# Editing a minibinder against a TlpA family disulfide reductase

The surface that the binder covers on its target, a TlpA family protein disulfide reductase from Sphingobacterium, is formed by helices and adjoining loops. It mixes nonpolar side chains with polar and positively charged ones.

Target sequence: LCLSAQTPRKDSGVEGLLTNRPLNIGDAMPDDFWEQEFMIYNNGVLSKSNLSAYKGKLLVLDFWSTTCSPCLIHQSEINHYKKLYGDNINVVMVNPVITRDNLQKIDKLNAALKNRALAIHSIYSIIEDDYLHRLFPFNGFPFYVWIHPNGNIQTYTMRNLLDRHYQAPFIDPVILNAD

Starting binder, 70 residues: MPDLREILEALAEAGGTAEDLMYAAAEWGQENGYYDDDSDTYSYDGVEVMLDFFIEALEMVDEVLKEVRQ

Folding the sequences together gives this model.
């Protein structure tokens, strides 16, 4: 049915932001994506890792910034689904360099989340990303990219689809049937 | 921020979750200049102001929920 993603043309003269959008819905993630090394922030600890362990699995890239309150608030519903489905859904937060966030701001936020009523209590995220943000056509946060287990882009959206009050017809039937 | 606390108290009394209260705080902050889109929002100073507001909101939401819910 859908052989390749179709992108609406922009001709209004407002193309001032990130104009290099090489990936569309239906495209495969580049082969080098699975071996790309990312800086990982985990509750104050830095490391480097790639995402190859998620190859063949449903993967959601969750783009956020420290100034995006909805990004953090959405983590409650996202964490519900991560717990419910285990390895059948994988959500990876990504903080790109365009946010102008830095380790100090992320540490400050991480510390502030401890022992609060809000359900997110620590930050686990790719940080300082200069690779992923260039692949997708977003101009604000939150932004979510759904990568099908076959490695193709299933959809992308600013709406959190991992929410108990929302069901989209393109969500993997395994996720929908696991309830 | 007294106006914000009253809003959060009303939401908490109505059964609002921490998430509901944080959404309301974010909306209030937008309306009250803590997320000033006319300024250099991604400047170091602008980011710090917004982050500080979010942290204050986290604390206020905790206080309100504790006081209303015992």
């Amino acid at each position: 049915l859908c052989l390749s993603a179709q992108t609406p043309r922009k001709d209004s003269g407002v193309e001032g932001l990130l104009t290099n959008r090489p990936l569309n819905i239906g495209d495969a993630m580049p082969d080098d994506f699975w071996e790309q090394e990312f800086m990982i922030y985990n509750n104050g600890v830095l490391s480097k890792s790639n995402l190859s362990a998620y190859k063949g699995k449903l993967l959601v890239l969750d783009f956020w910034s420290t100034t995006c309150s909805p990004c953090l608030i959405h983590q409650s519903e996202i964490n519900h689904y991560k717990k419910l489905y285990g390895d059948n859904i994988n959500v990876v937060m990504v903080n790109p360099v365009i946010t102008r966030d830095n380790l100090q701001k992320i540490d400050k936020l991480n510390a502030a989340l401890k022992n609060r009523a809000l359900a997110i209590h620590s930050i686990y995220s790719i940080i300082e990303d200069d690779y992923l943000h260039r692949l997708f056509p977003f101009n604000g946060f939150p932004f979510y990219v759904w990568i099908h287990p076959n490695g193709n882009i299933q959809t992308y959206t600013m709406r959190n689809l991992l929410d108990r009050h929302y069901q989209a017809p393109f969500i993997d039937p395994v996720i929908l049937n696991a309830d | 921020m007294p106006d914000l606390r009253e809003i959060l108290e009303a939401l908490a009394e109505a059964g609002g979750t921490a998430e509901d209260l944080m959404y309301a705080a974010a909306e209030w902050g937008q309306e009250n200049g803590y997320y000033d889109d006319d300024s250099d929002t991604y400047s170091y100073d602008g980011v710090e102001v917004m982050l500080d507001f979010f942290i204050e909101a986290l604390e206020m939401v905790d206080e309100v929920l504790k006081e209303v819910r015992q």

All structures and outcomes here come from computational prediction and have not been tested experimentally. Each mutant is made from and compared with the reference, the best design so far. Residues named with numbers below 66 are the binder's; the rest are the target's.

## 1. A18S and E48Q

A18, in the binder's second helix, rests against target A117, while E48, in the third, only grazes K105. Predicted affinity falls sharply. No reliable pose emerges; a hydroxyl may suit the nonpolar contact at 18 poorly, but the edits cannot be separated.

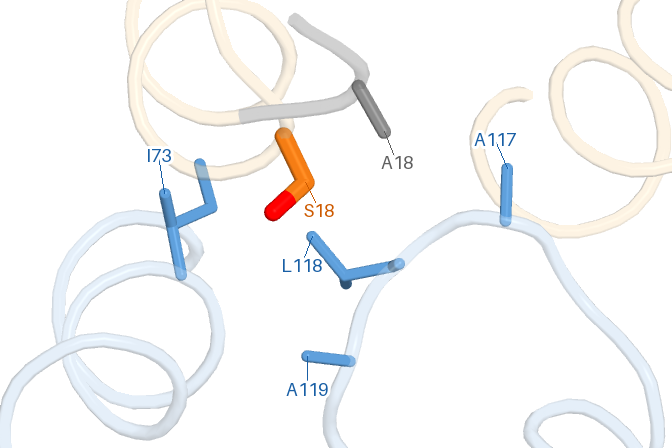
A18S overlaid on the reference pose near I73, A117, L118 and A119, with the old side chain gray, the new one orange and target residues blue. Dashes in these pictures mark polar contacts in a single prediction; the description keeps to bonds found in a majority of the models.

## 2. L58V and E59Q

In the third helix, L58 contacts target A112 and L118, and E59 forms a salt bridge with R116. The predicted loss is large. The binder's placement becomes uncertain, perhaps because valine has less reach and glutamine lacks the charge.

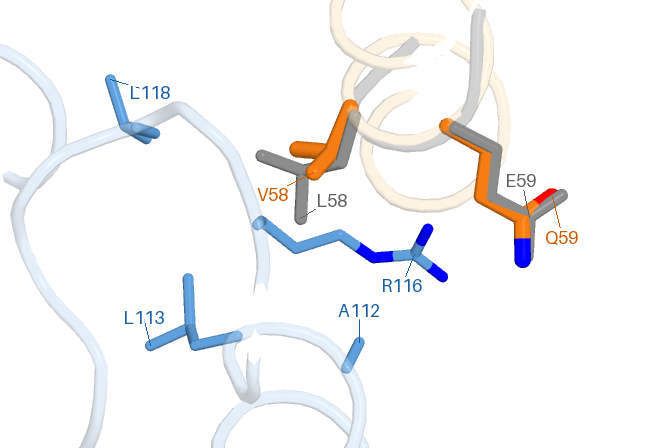
L58V and E59Q overlaid on the reference pose near A112, L113, R116 and L118.

## 3. A18G and L58D

Both edits replace nonpolar contacts, A18 with target A117 and L58 with A112 and L118. Again predicted affinity drops steeply, with no dependable pose. Glycine can loosen a helix, and aspartate would bring charge into a hydrophobic patch.

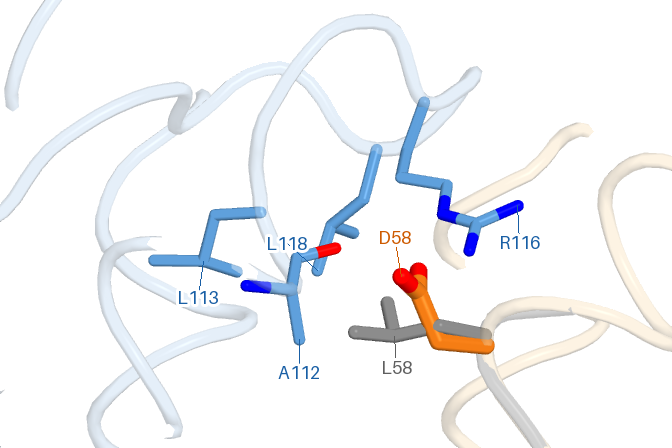
L58D overlaid on the reference pose near A112, L113, R116 and L118.

## 4. V47R and L58F

V47, in the third helix, lies against target T67 and K105, and L58 against A112 and L118. The mutant shows a large predicted loss. F58 reaches L72, L109, L113 and L118, but R47 only brushes the target, and binder F54 loses L109. The ring may crowd its neighbour, or arginine may sit badly near K105.

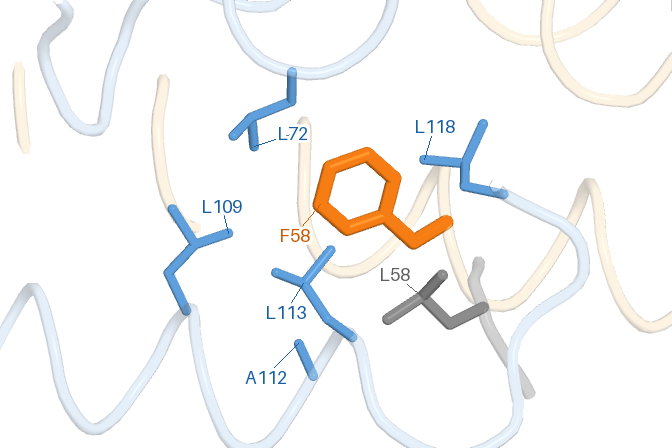
L58F with L72, L109, A112, L113 and L118.

## 5. D52N and D62Y

In the third helix, D52 pairs with target K108, while D62 pairs with R116 and hydrogen-bonds to the A117 backbone. A large predicted loss follows. No convincing complex forms, plausibly because both edits remove negative charge facing a basic surface.

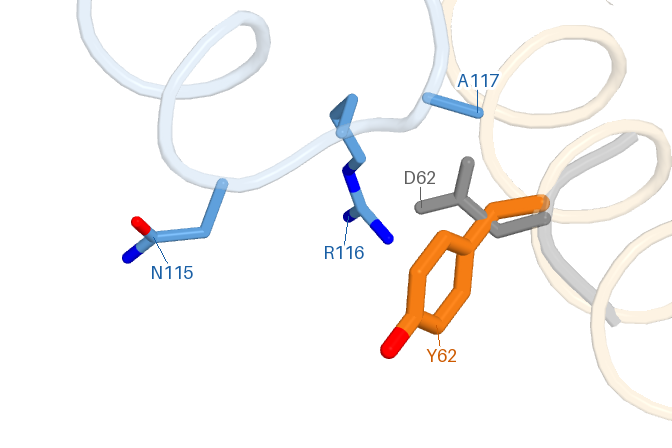
D62Y overlaid on the reference pose near N115, R116 and A117.

## 6. E19R and Y44P

E19, in the second helix, contacts target I73 and L118 and hydrogen-bonds to S76; Y44, in the third, skims N102 and K105. Predicted affinity is far lower, and the pose is unresolved. Proline may distort the helix, though the charge reversal is not tested alone.

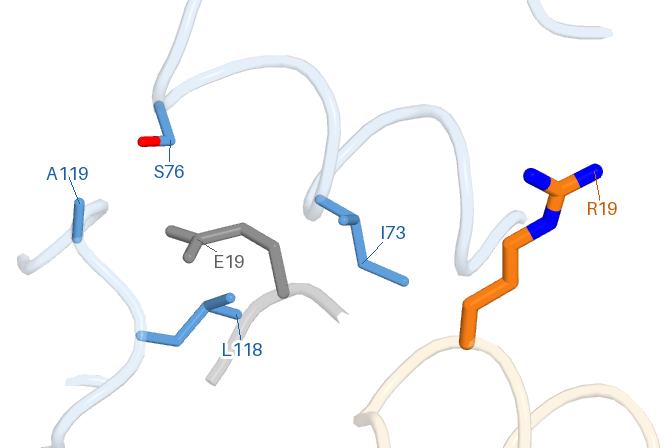
E19R overlaid on the reference pose near I73, S76, L118 and A119.

## 7. F54G and D62E

F54, in the third helix, covers target S69, L72 and L109, and D62 holds R116 and A117. Predicted affinity falls. In a shifted pose, E62 keeps the salt bridge and backbone hydrogen bond, whereas G54 makes no lasting contact. The missing ring is the likelier cause.

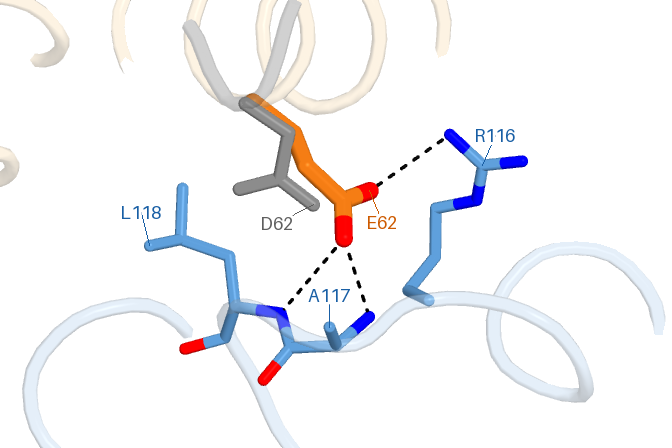
D62E with R116, A117 and L118, the reference binder overlaid on the new pose.

## 8. M50A and L51I

These third-helix edits replace M50, which touches target T67, and L51, which touches K105 and L109. The result is a predicted gain, and the mutant becomes the reference. A50 loses steady contact, while I51 adds T66. The pose shifts: binder V47 leaves T67 and K105, and binder loop residues D40 and T41 reach R100 and T99. Less bulk at 50 and branching at 51 may together allow closer seating.

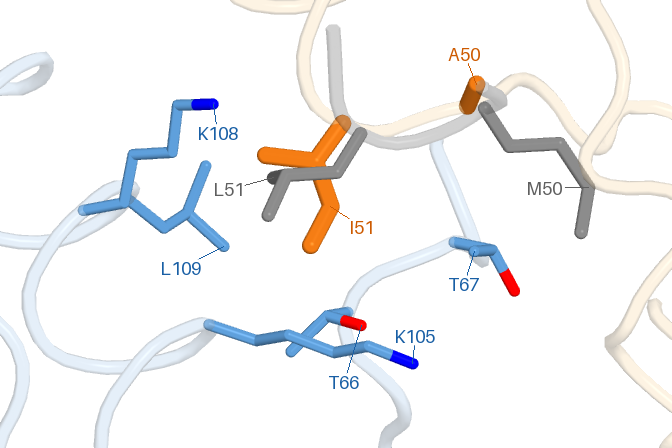
L51I and M50A with T66, T67, K105, K108 and L109.

## 9. Y23L and D62W

Y23, in the second helix, lies on target P70 and I73 and hydrogen-bonds to H74; D62 engages R116 and A117. This pair brings a large predicted loss. No pose is trustworthy, possibly because neither replacement can reproduce those polar interactions.

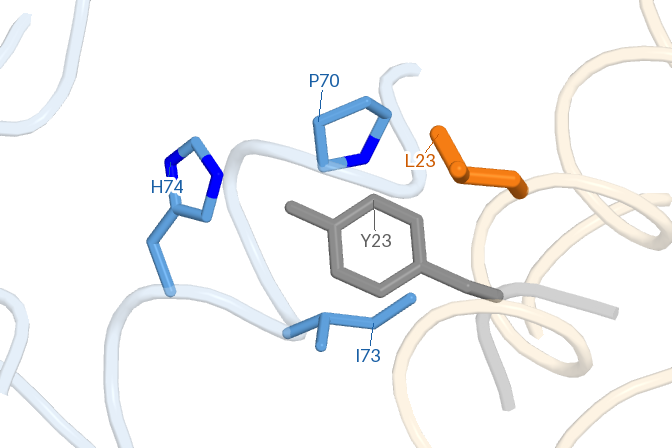
Y23L overlaid on the reference pose near P70, I73 and H74.

## 10. M22I and S43A

M22, in the second helix, contacts target I73 and L118, while loop residue S43 grazes P70 and F141. Predicted affinity falls a long way, leaving the placement uncertain. Branched isoleucine may fit less well than flexible methionine, though S43A could contribute.

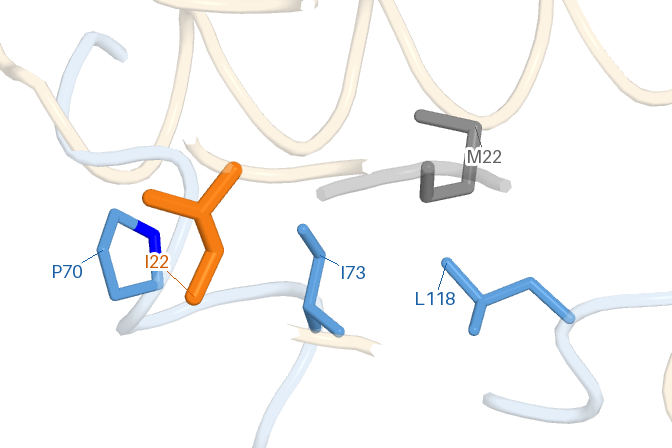
M22I overlaid on the reference pose near P70, I73 and L118.

## 11. E48M and D62S

E48 now scarcely meets target T67, whereas D62 retains its bonds to R116 and A117. The predicted loss is again large, without a credible pose. Removal of the salt bridge is a reasonable suspect, although both mutants altered at 48 have also fared badly.

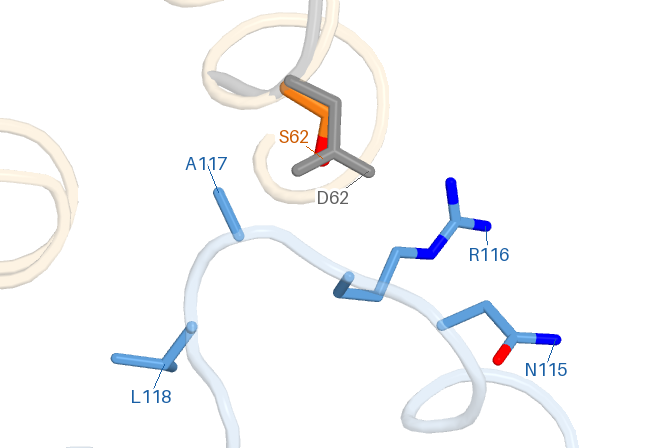
D62S overlaid on the reference pose near N115, R116, A117 and L118.

## 12. Y44E and I51L

Y44 now hydrogen-bonds along the target loop from N139 to F141 and touches P142 and M158; I51 contacts T66, K105 and L109. Predicted affinity is about unchanged, so the reference stays. In a shifted pose, E44 only grazes K105, and L51 trades T66 for K108. New contacts elsewhere, including binder Y35 with S69, may offset those lost.

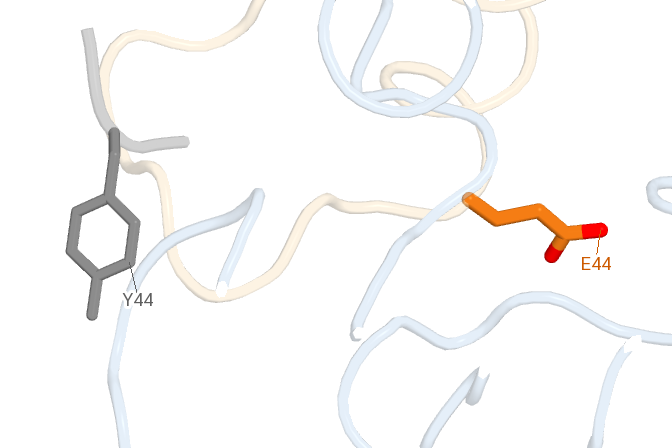
Y44E, with the reference binder overlaid on the new pose and no target residue near enough to draw.

## 13. E19R and S39H

E19 hydrogen-bonds to target S76 but lies near the like charge of E77; loop residue S39 brushes T67. Predicted affinity holds roughly level, and neither edit is kept. R19 forms a salt bridge with D163, and H39 hydrogen-bonds to T67, T99 and D101. These contacts do not explain the flat outcome, but arginine is evidently tolerable at 19 here, which points toward proline in mutant 6.

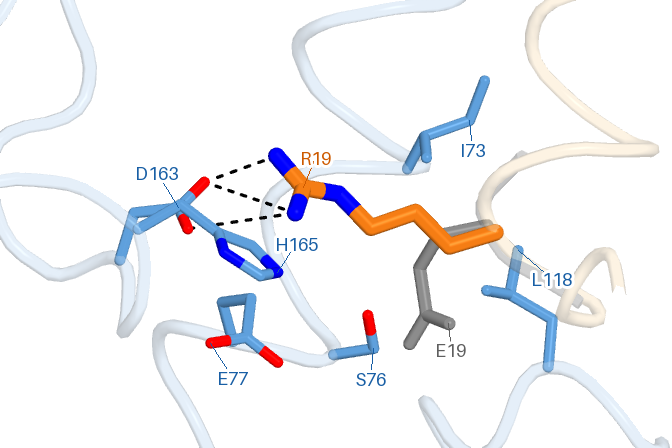
E19R with I73, S76, E77, L118, D163 and H165.

## 14. Y23W and T41S

Y23 contacts target P70, I73 and H74, and loop residue T41 touches T99 and F141. There is no appreciable predicted change, and the reference stands. W23 keeps P70 and I73 without the H74 hydrogen bond, while S41 disengages. Aromatic packing at 23 may matter more than that bond.

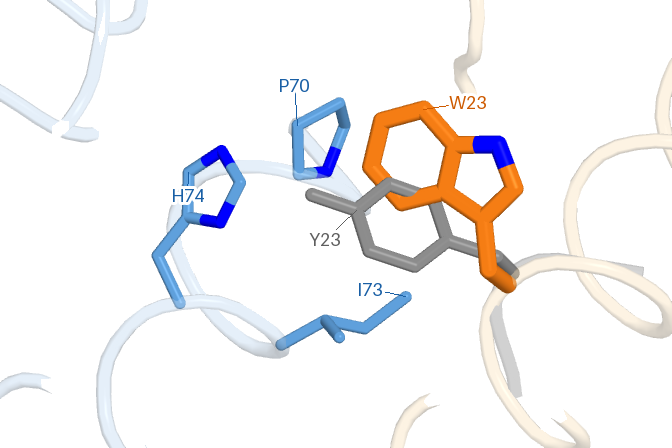
Y23W with P70, I73 and H74.

## 15. F54Q and D62G

F54 now rests on target S69, L72 and I73, with D62 still at R116 and A117. Predicted affinity falls sharply. The pose moves, Q54 hydrogen-bonds to T66, C68 and S69, and G62 has no stable contact. New polar bonds apparently cannot replace the ring and salt bridge together.

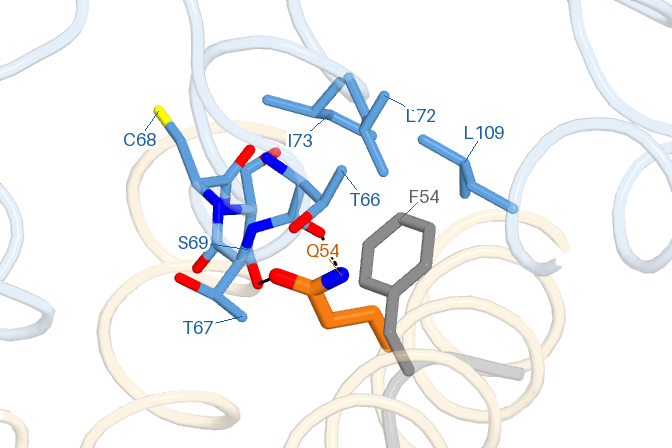
F54Q with T66, T67, C68, S69, L72, I73 and L109.

## 16. D40L and Y44E

Loop residue D40 forms a salt bridge with target R100, and Y44 lies along the loop around F141. Predicted affinity rises, making this mutant the reference. The pose shifts, with L40 against I98 and F141 and E44 paired with K105. Since Y44E brought no predicted gain alongside I51L, the new hydrophobic contact may be what helps, but neither edit is isolated.

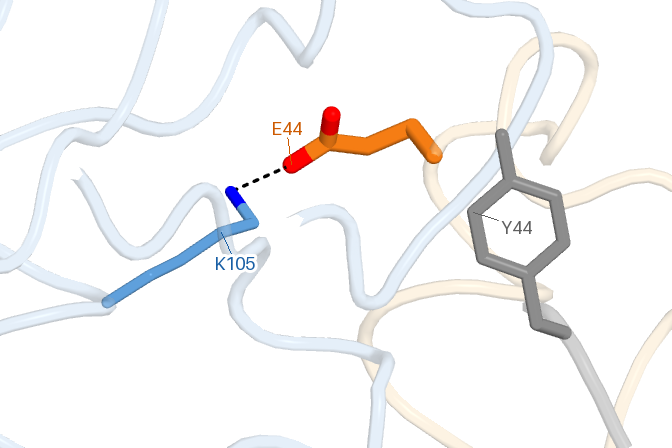
Y44E with K105, the reference binder overlaid on the new pose.

## 17. A18H and E44S

A18 sits against target A117 and L118, and E44 pairs with K105. The outcome is a predicted loss. H18 keeps only A117, S44 disengages, and binder M22 and L58 both lose L118. Histidine's bulk may pry this patch apart, with the missing salt bridge adding to the cost.

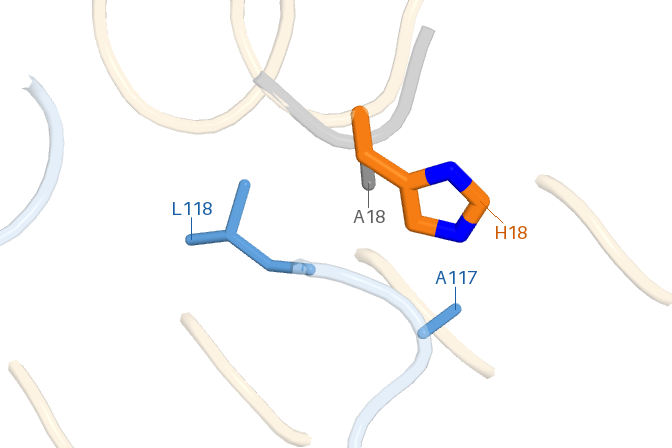
A18H with A117 and L118.

## What the target wants from a binder

The best design is mutant 16, which carries D40L, Y44E, M50A and L51I. Its interface is modelled with confidence, and its predicted gain over the start is large.

Final binder: MPDLREILEALAEAGGTAEDLMYAAAEWGQENGYYDDDSLTYSEDGVEVAIDFFIEALEMVDEVLKEVRQ

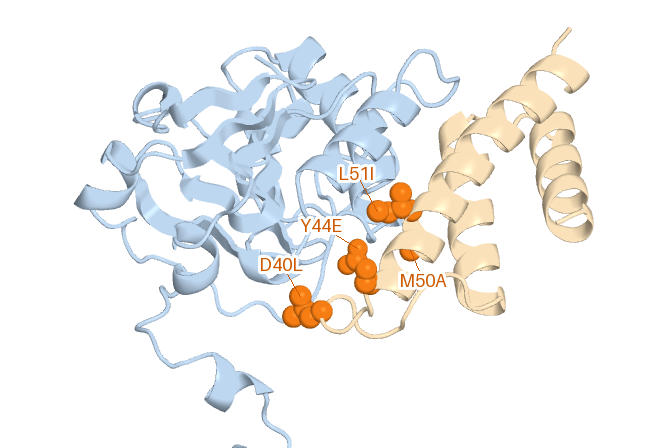
The final complex, with the target pale blue, the binder pale orange and side chains that differ from the start as orange spheres.

Because edits came in pairs, preferences at single positions remain inferences. The predictions favor a hydrophobic core on the binder: alanine at 18, methionine at 22 and leucine at 58 around target L118, phenylalanine at 54 over L72 and L109, and an aromatic ring at 23 beside I73. Toward the other end, they favor small A50 with branched I51 near target T66 and T67, and leucine at 40 against I98 and F141.

Along the rim, the favored design sets acidic E44, D52, E59 and D62 against target K105, K108 and R116. The predictions argue against removing these charges, changing the size or polarity of 18, 54 or 58, and putting proline or glycine in the contacting helices. Extra polar contacts alone do not assure a predicted gain.